# Mutating a minibinder against an HMA domain-containing protein

Target sequence: MDSVEFKVEGLHCEGCVKSVTRMLSGVAGVEKVDVSLAEGKASVQFDPAQAGLPEFKRAVERAGFKCP

Starting binder sequence: SPERRRLIERLRRIMARLMREFLRRNPQLPHMSEEESMKIIHELQGSFVNLVEEEVPPEDDEAMNQAFELVIEHIRMAREYVERRRAQQ

The two are predicted to dock like this:
Amino acid sequence: MDSVEFKVEGLHCEGCVKSVTRMLSGVAGVEKVDVSLAEGKASVQFDPAQAGLPEFKRAVERAGFKCP
Amino acid sequence: SPERRRLIERLRRIMARLMREFLRRNPQLPHMSEEESMKIIHELQGSFVNLVEEEVPPEDDEAMNQAFELVIEHIRMAREYVERRRAQQ
């Protein structure tokens, strides 16, 4: 299992956090997701054979937020 | 499940109505920057998530996934509406 942490722009409420959390959790190979409203960051534990940063960025963008 | 389908269709109708009301009450959105308007649109997203959590059984992951897809769909529609209006100015 690998772990990655990345910035998520535009997180302003707990509903936004929940949307991002659900979208990331739905990516195949993701085991654990933590989204911090205070830090504006997401942390993902995942199987690198199934997923990586490009998939996570796409999921966050689908939820309506930006990953620089 | 016919019960899940009925719930999702009800949520779709509610979200469509709330989105239209939100856009009508916020005519200033196309006159703001994209960043500023997105902050306000994300308030609508928060309201939709609250609705989903109140209405969808938490143990039904399929219903939750479909309900969150509705949230994302309607927020995208709201963003596109505002962007279209901004381009017309």
């Amino acid at each position: 299992m690998d772990s990655v942490e990345f910035k998520v722009e535009g997180l302003h409420c707990e509903g936004c956090v929940k949307s991002v959390t659900r979208m990331l959790s739905g990516v195949a190979g993701v085991e654990k997701v933590d989204v911090s409203l205070a830090e504006g960051k997401a942390s993902v534990q995942f199987d690198p054979a199934q997923a990586g940063l490009p998939e996570f960025k796409r999921a966050v963008e689908r939820a309506g937020f930006k990953c620089p | 499940s016919p019960e899940r389908r009925r719930l999702i269709e009800r949520l779709r109708r509610i979200m469509a109505r709330l989105m239209r009301e939100f856009l009508r009450r916020n005519p200033q959105l196309p006159h703001m920057s994209e960043e500023e308007s997105m902050k306000i649109i994300h308030e609508l997203q928060g309201s939709f998530v609250n609705l989903v959590e109140e209405e969808v059984p938490p143990e039904d992951d399929e219903a939750m996934n479909q309900a969150f897809e509705l949230v994302i769909e309607h927020i995208r529609m709201a963003r596109e509406y505002v962007e279209r209006r901004r381009a017309q100015q």

All structures and binding outcomes here are computed predictions, not laboratory measurements.

## M38L + K39R + E53D

If only improvements are worth keeping, does M38L + K39R + E53D qualify? It doesn't; predicted binding is flat, so the starting design remains the baseline.

These conservative mutations preserve the binder's contacts. Leu38 grazes target Gly64, Arg39 rests against target His12, and Asp53, though shorter than glutamate, keeps the salt bridge to target Lys18.

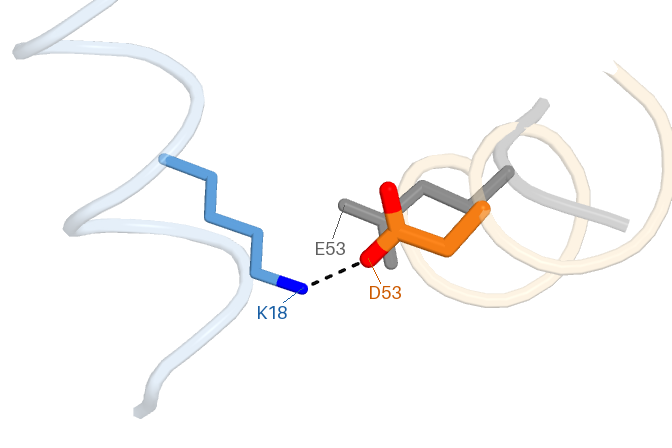
E53D beside target Lys18, with the old side chain gray, the new one orange and the target blue. Dashes in these pictures mark polar contacts in a single prediction; the text follows the consensus of the predictions, so the two can differ.

## F68L + I72H

Does F68L + I72H enhance binding? No, predicted binding falls sharply.

In the baseline's third helix, Phe68 lies against target Lys18, Ser19 and Arg22, and Ile72 against target Met23 and Ala63. Removing the aromatic ring and adding a polar neighbor may spoil this packing. The candidate cannot be placed reliably, so its contacts are unknown.

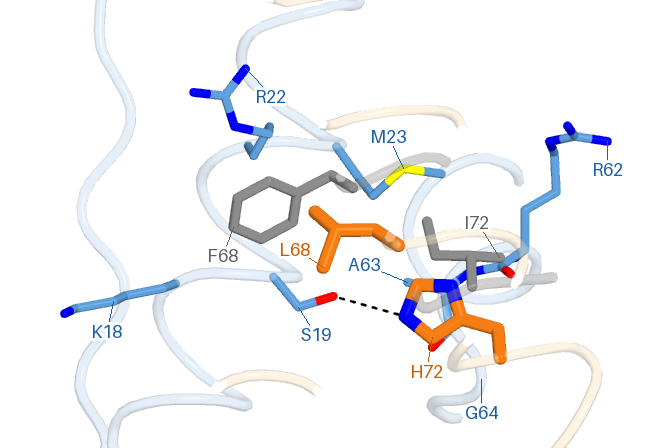
F68L + I72H near target Lys18, Ser19, Arg22, Met23 and Ala63.

## H42I + R79Y

Gain, loss or no change from H42I + R79Y? A large predicted loss.

Binder His42, in the second helix, touches target Cys16 and Phe65 and hydrogen-bonds to the backbone of target Gly64, which binder Arg79 only brushes. No dependable complex emerges. Isoleucine's side chain cannot make that bond, a plausible cause, although the tyrosine may contribute.

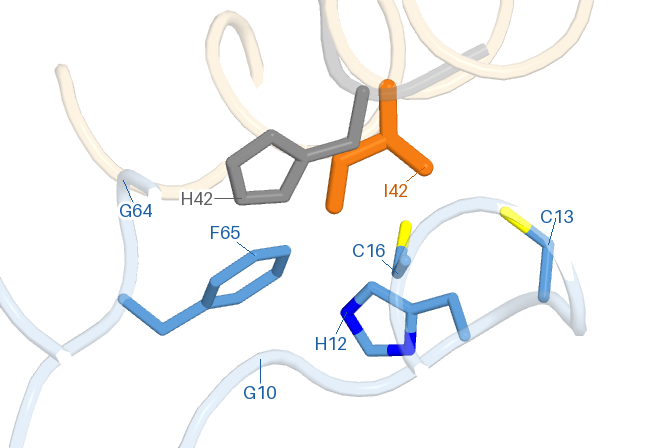
H42I overlaid on the baseline pose, near target Cys16, Gly64 and Phe65.

## K39Y + F68T + I72E

Is the binder worse than the baseline after K39Y + F68T + I72E? Yes, it is predicted to bind far worse.

Its position on the target becomes uncertain. Threonine probably covers less surface than binder Phe68, and glutamate brings a charge where binder Ile72 meets the target's nonpolar Met23 and Ala63. Binder Lys39's contact with target His12 may also suffer.

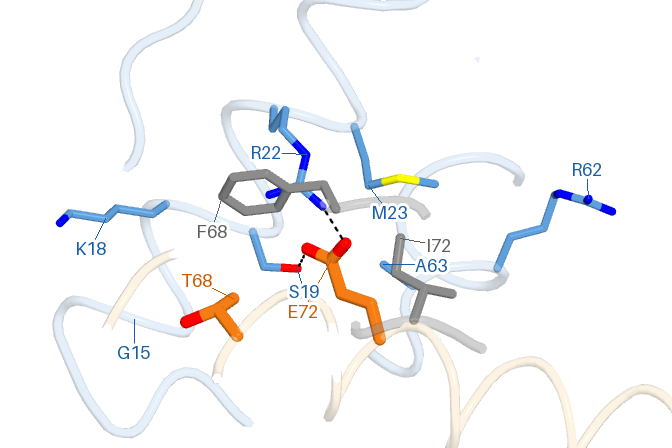
F68T + I72E near target Lys18, Arg22, Met23 and Ala63.

## Q45F + D61M + N65Y

With a budget only for better binders, does Q45F + D61M + N65Y qualify? It doesn't; predicted binding drops steeply.

Binder Gln45 hydrogen-bonds to the target's Ser19 and Ala63 backbone and touches its Phe65. Binder Asn65 hydrogen-bonds to target Arg22, which binder Asp61 skims. Larger, less polar replacements may disrupt these bonds, but there is no reliable structure to check.

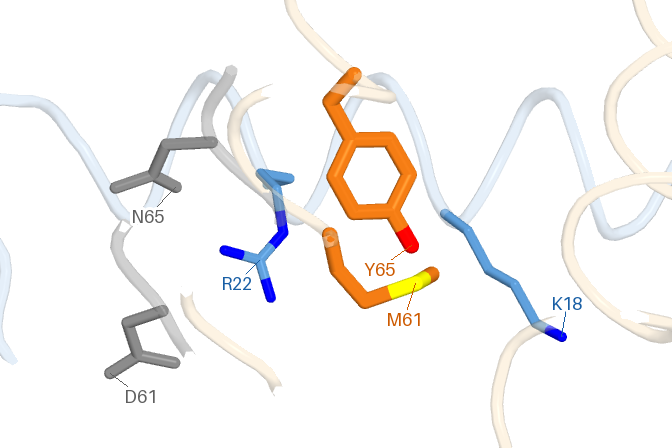
D61M + N65Y overlaid on the baseline pose, near target Lys18 and Arg22.

## K39N + F68Q + R79L

Does K39N + F68Q + R79L strengthen binding? No, modelled binding is much weaker.

No clear binding arrangement is found. Flexible, polar glutamine seems a poor substitute for binder Phe68 against the target helix, though mutating the binder residues beside target His12 and Gly64 could also matter.

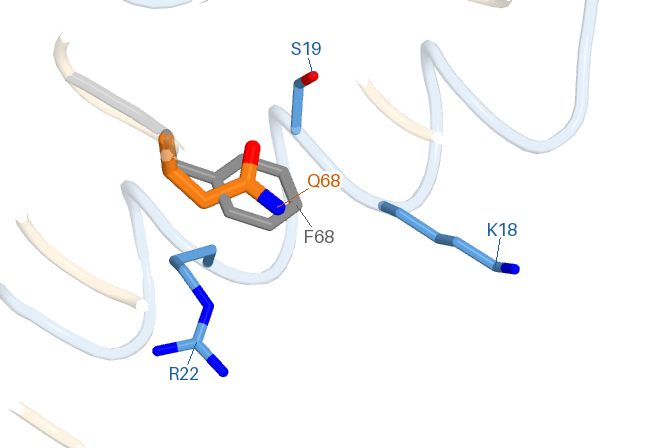
F68Q overlaid on the baseline pose, near target Lys18, Ser19 and Arg22.

## E53I + F68W

Gain, loss or no change from E53I + F68W? A large computed loss.

Both original binder residues contact target Lys18. Isoleucine cannot keep the salt bridge, and tryptophan may be too bulky for the phenylalanine's place. With both changed and the placement uncertain, these explanations cannot be separated.

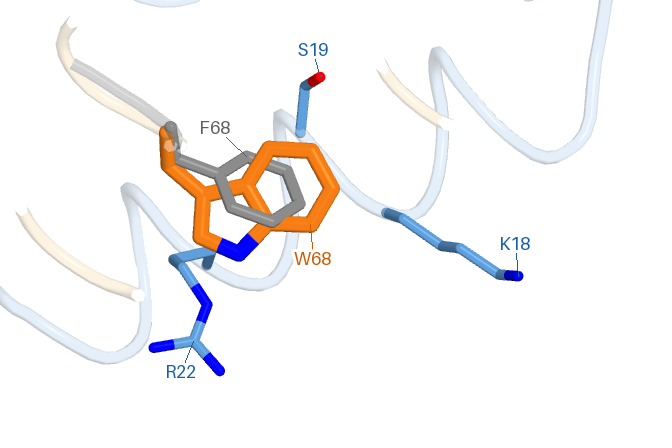
F68W overlaid on the baseline pose, near target Lys18, Ser19 and Arg22.

## H42L + E53W + I72Y

Does H42L + E53W + I72Y leave the binder worse than the baseline? Yes, far worse in the prediction.

The candidate has no trustworthy fit. It gives up the side chains that hydrogen-bond to target Gly64 and pair with target Lys18, and adds bulk beside target Met23. The polar losses may explain the result, but no mutation is isolated.

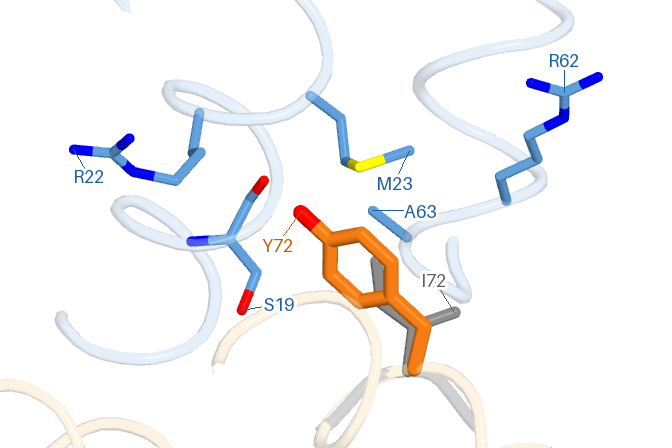
I72Y overlaid on the baseline pose, near target Ser19, Met23 and Ala63.

## S47N + Q66E

Does S47N + Q66E earn a place on a budget reserved for improvements? It doesn't; predicted binding stays about level.

Neither binder position keeps a steady contact with the target before or after mutation, which probably explains the tolerance.

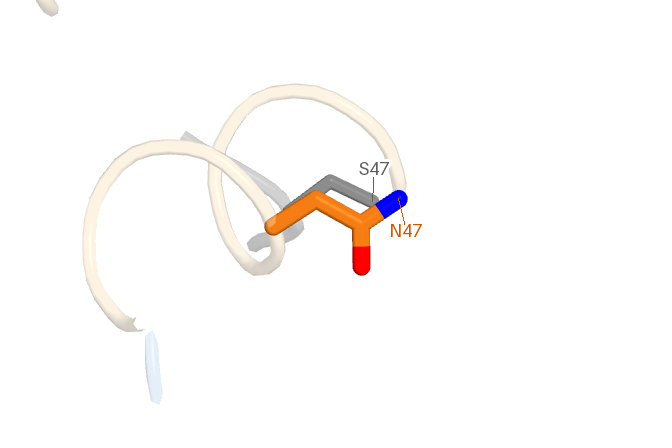
S47N, with no target residue close enough to draw.

## M64K + F68T

Does M64K + F68T enhance binding? No, it greatly reduces predicted binding.

Binder Phe68 again loses its ring, and the bound arrangement is unresolved. Binder Met64 only grazes target Arg22, but a lysine there could add charge repulsion to the lost packing.

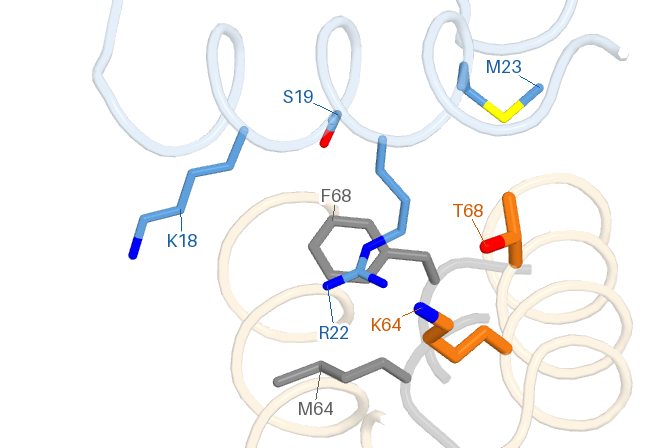
M64K + F68T near target Lys18, Ser19, Arg22 and Met23.

## N65D + I75A

Gain, loss or no change from N65D + I75A? A large predicted gain, and this candidate becomes the baseline.

Binder Asn65's hydrogen bond to target Arg22 becomes a salt bridge from Asp65, which adds a complementary charge with little change in shape. Binder position 75 has no steady target contact as either isoleucine or alanine. The salt bridge is an appealing explanation, but neither mutation is tested alone.

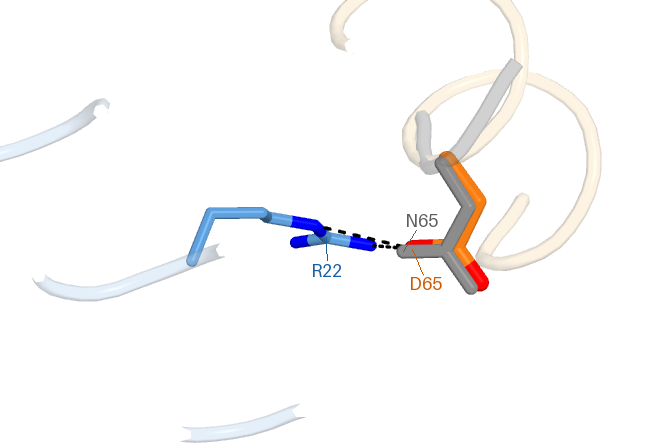
N65D beside target Arg22.

## Q45Y + I72V

Is the binder worse than the new baseline after Q45Y + I72V? Yes, it is expected to bind far worse.

Tyrosine may not fit where binder Gln45 bonds to target Ser19 and Ala63, while valine shortens the side chain facing target Met23. The modelled complex is too uncertain to confirm either idea.

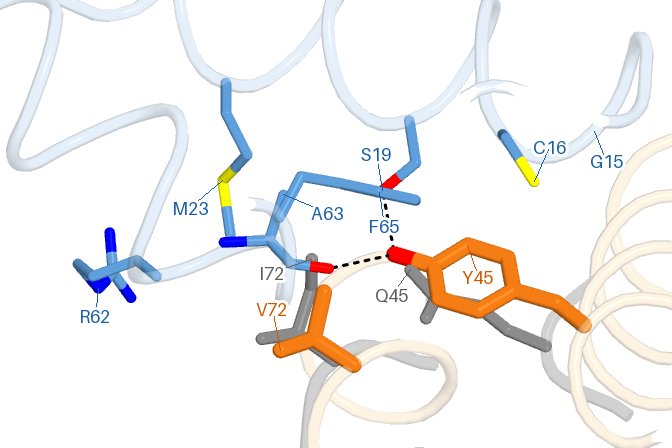
Q45Y + I72V near target Ser19, Met23, Ala63 and Phe65.

## H31N + G46D + D61N

If only gains justify the cost, does H31N + G46D + D61N qualify? It qualifies; predicted binding goes up, and all three mutations join the baseline.

Binder Gly46 scarcely reaches target Cys13 and Gly15. Asp46 rests against that cysteine and hydrogen-bonds to the target's Gly15 backbone, plausibly filling unused space with a hydrogen-bond acceptor. Binder loop position 31 still has no steady contact, and position 61 still skims target Arg22, though either could contribute.

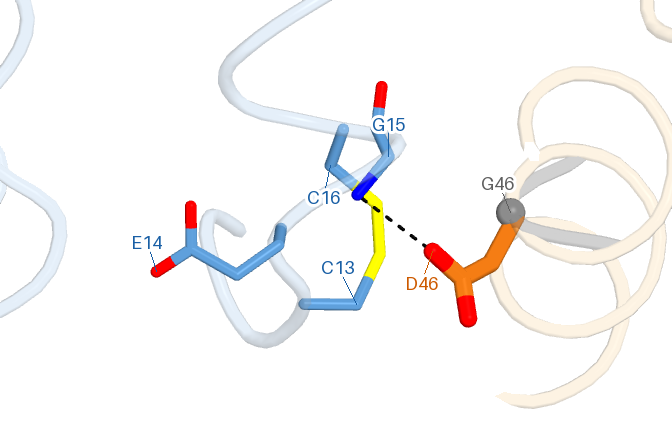
G46D near target Cys13, Glu14, Gly15 and Cys16.

## N61Y + F68Y + I72Y

Does N61Y + F68Y + I72Y improve binding? No, predicted binding is essentially unaltered, and the baseline stays.

Binder Tyr68 keeps the packing against target Arg22 but not Lys18 or Ser19, and binder Glu53 loses its salt bridge to target Lys18. Binder Tyr72 retains target Met23 and Ala63, while adding contact with target Ser19 and a hydrogen bond to its backbone. Binder position 61 remains marginal. The gains and losses may cancel.

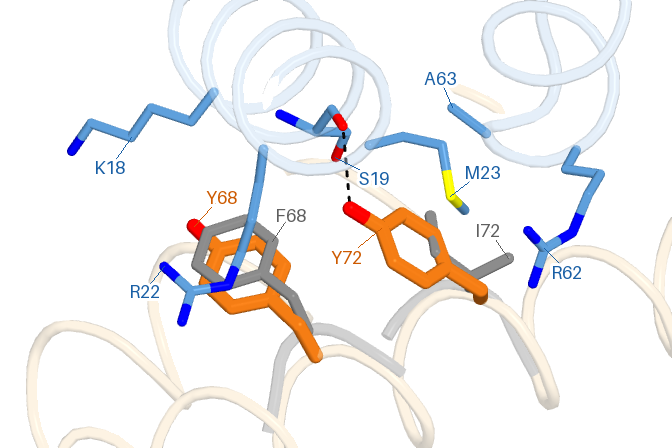
F68Y + I72Y near target Lys18, Ser19, Arg22, Met23 and Ala63.

## K39R + F68P + I72L

Gain, loss or no change from K39R + F68P + I72L? A heavy predicted loss.

No convincing complex is found. Proline removes binder Phe68's aromatic surface and may distort the third helix. The other mutations, beside target His12 and Met23, are chemically milder but cannot be cleared.

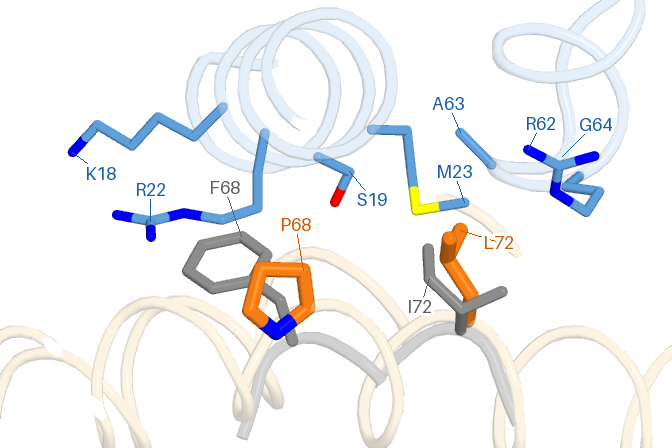
F68P + I72L overlaid on the baseline pose, near target Lys18, Arg22 and Met23.

## D65N + F68S + I72K

Does D65N + F68S + I72K make a worse binder than the baseline? Yes, computed binding is far weaker.

The binder loses both the charge and the ring that meet target Arg22, and gains a lysine where isoleucine meets nonpolar target Met23 and Ala63. Each could hurt, though the new contacts cannot be established.

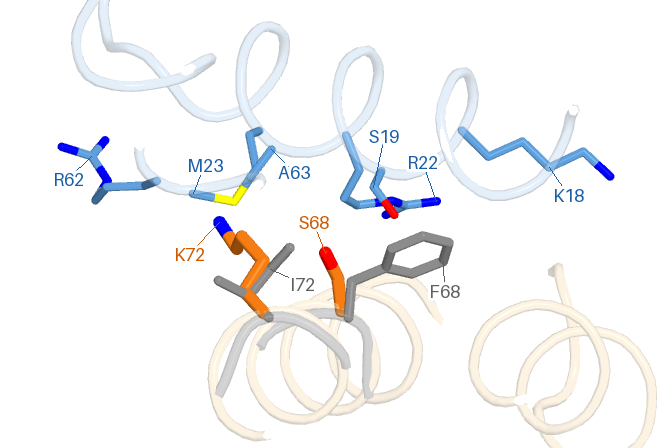
F68S + I72K overlaid on the baseline pose, near target Arg22, Met23 and Ala63.

## Q45M + N61D + E69S

Is Q45M + N61D + E69S worth paying for, if only improvements count? It isn't; predicted binding goes down sharply.

Binder Met45 lies against target Cys16 and Phe65 but lacks glutamine's hydrogen bonds to target Ser19 and Ala63. Binder His42 also loses its bond to target Gly64, and binder position 69 its faint touch on target Met23. Binder Asp61 gains a salt bridge and a backbone hydrogen bond with target Arg22, apparently too little to compensate.

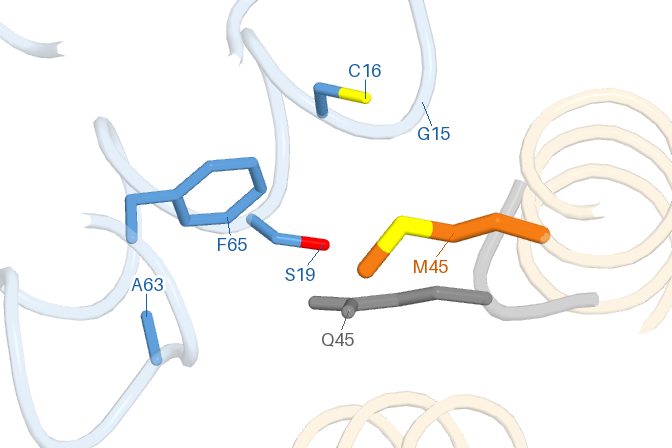
Q45M near target Cys16, Ser19, Ala63 and Phe65.

## Q28E + Q45K

Does Q28E + Q45K enhance binding? No, predicted binding is greatly reduced.

Binder Gln28 sits in a loop without steady target contact, so suspicion falls on Gln45. Glutamine both donates and accepts hydrogen bonds, whereas charged lysine only donates and may not suit target Ser19 and Ala63. Without a reliable complex, this remains an inference.

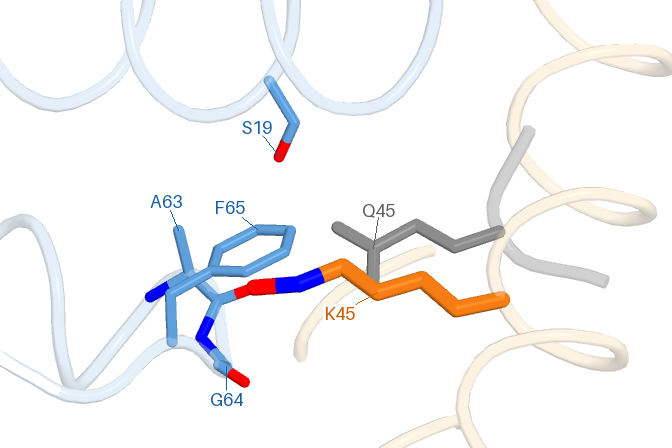
Q45K near target Ser19, Ala63, Gly64 and Phe65.

## H31N + G46D + D61N + N65D + I75A

The best design carries these five mutations and is predicted to bind far better than the start, with a confidently modelled interface.

Final binder sequence: SPERRRLIERLRRIMARLMREFLRRNPQLPNMSEEESMKIIHELQDSFVNLVEEEVPPEDNEAMDQAFELVIEHARMAREYVERRRAQQ

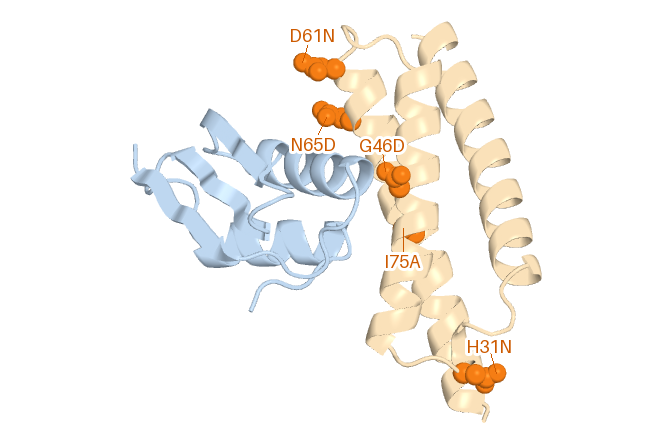
The final complex, with the target pale blue, the binder pale orange and the mutated side chains as orange spheres.

On the binder's second helix, the predictions favor hydrogen-bonding side chains: His42 for the target's Gly64 backbone, Gln45 for its Ser19 and Ala63 backbone, and Asp46 for its Gly15 backbone. Binder Val49, never varied, rests against target Gly15 and Lys18, and an acid at binder position 53 pairs with that lysine.

On the third helix, they favor Asp65 opposite target Arg22, Phe68 across target Lys18, Ser19 and Arg22, and Ile72 against target Met23 and Ala63. Tyrosines at binder positions 68 and 72 are tolerated together, without gain.

The predictions argue against replacing binder His42 or Gln45, removing the acid at 53, putting a nonaromatic residue or tryptophan at 68, or placing a charge at 72. Every candidate combines mutations, so each of these preferences is inferred rather than isolated.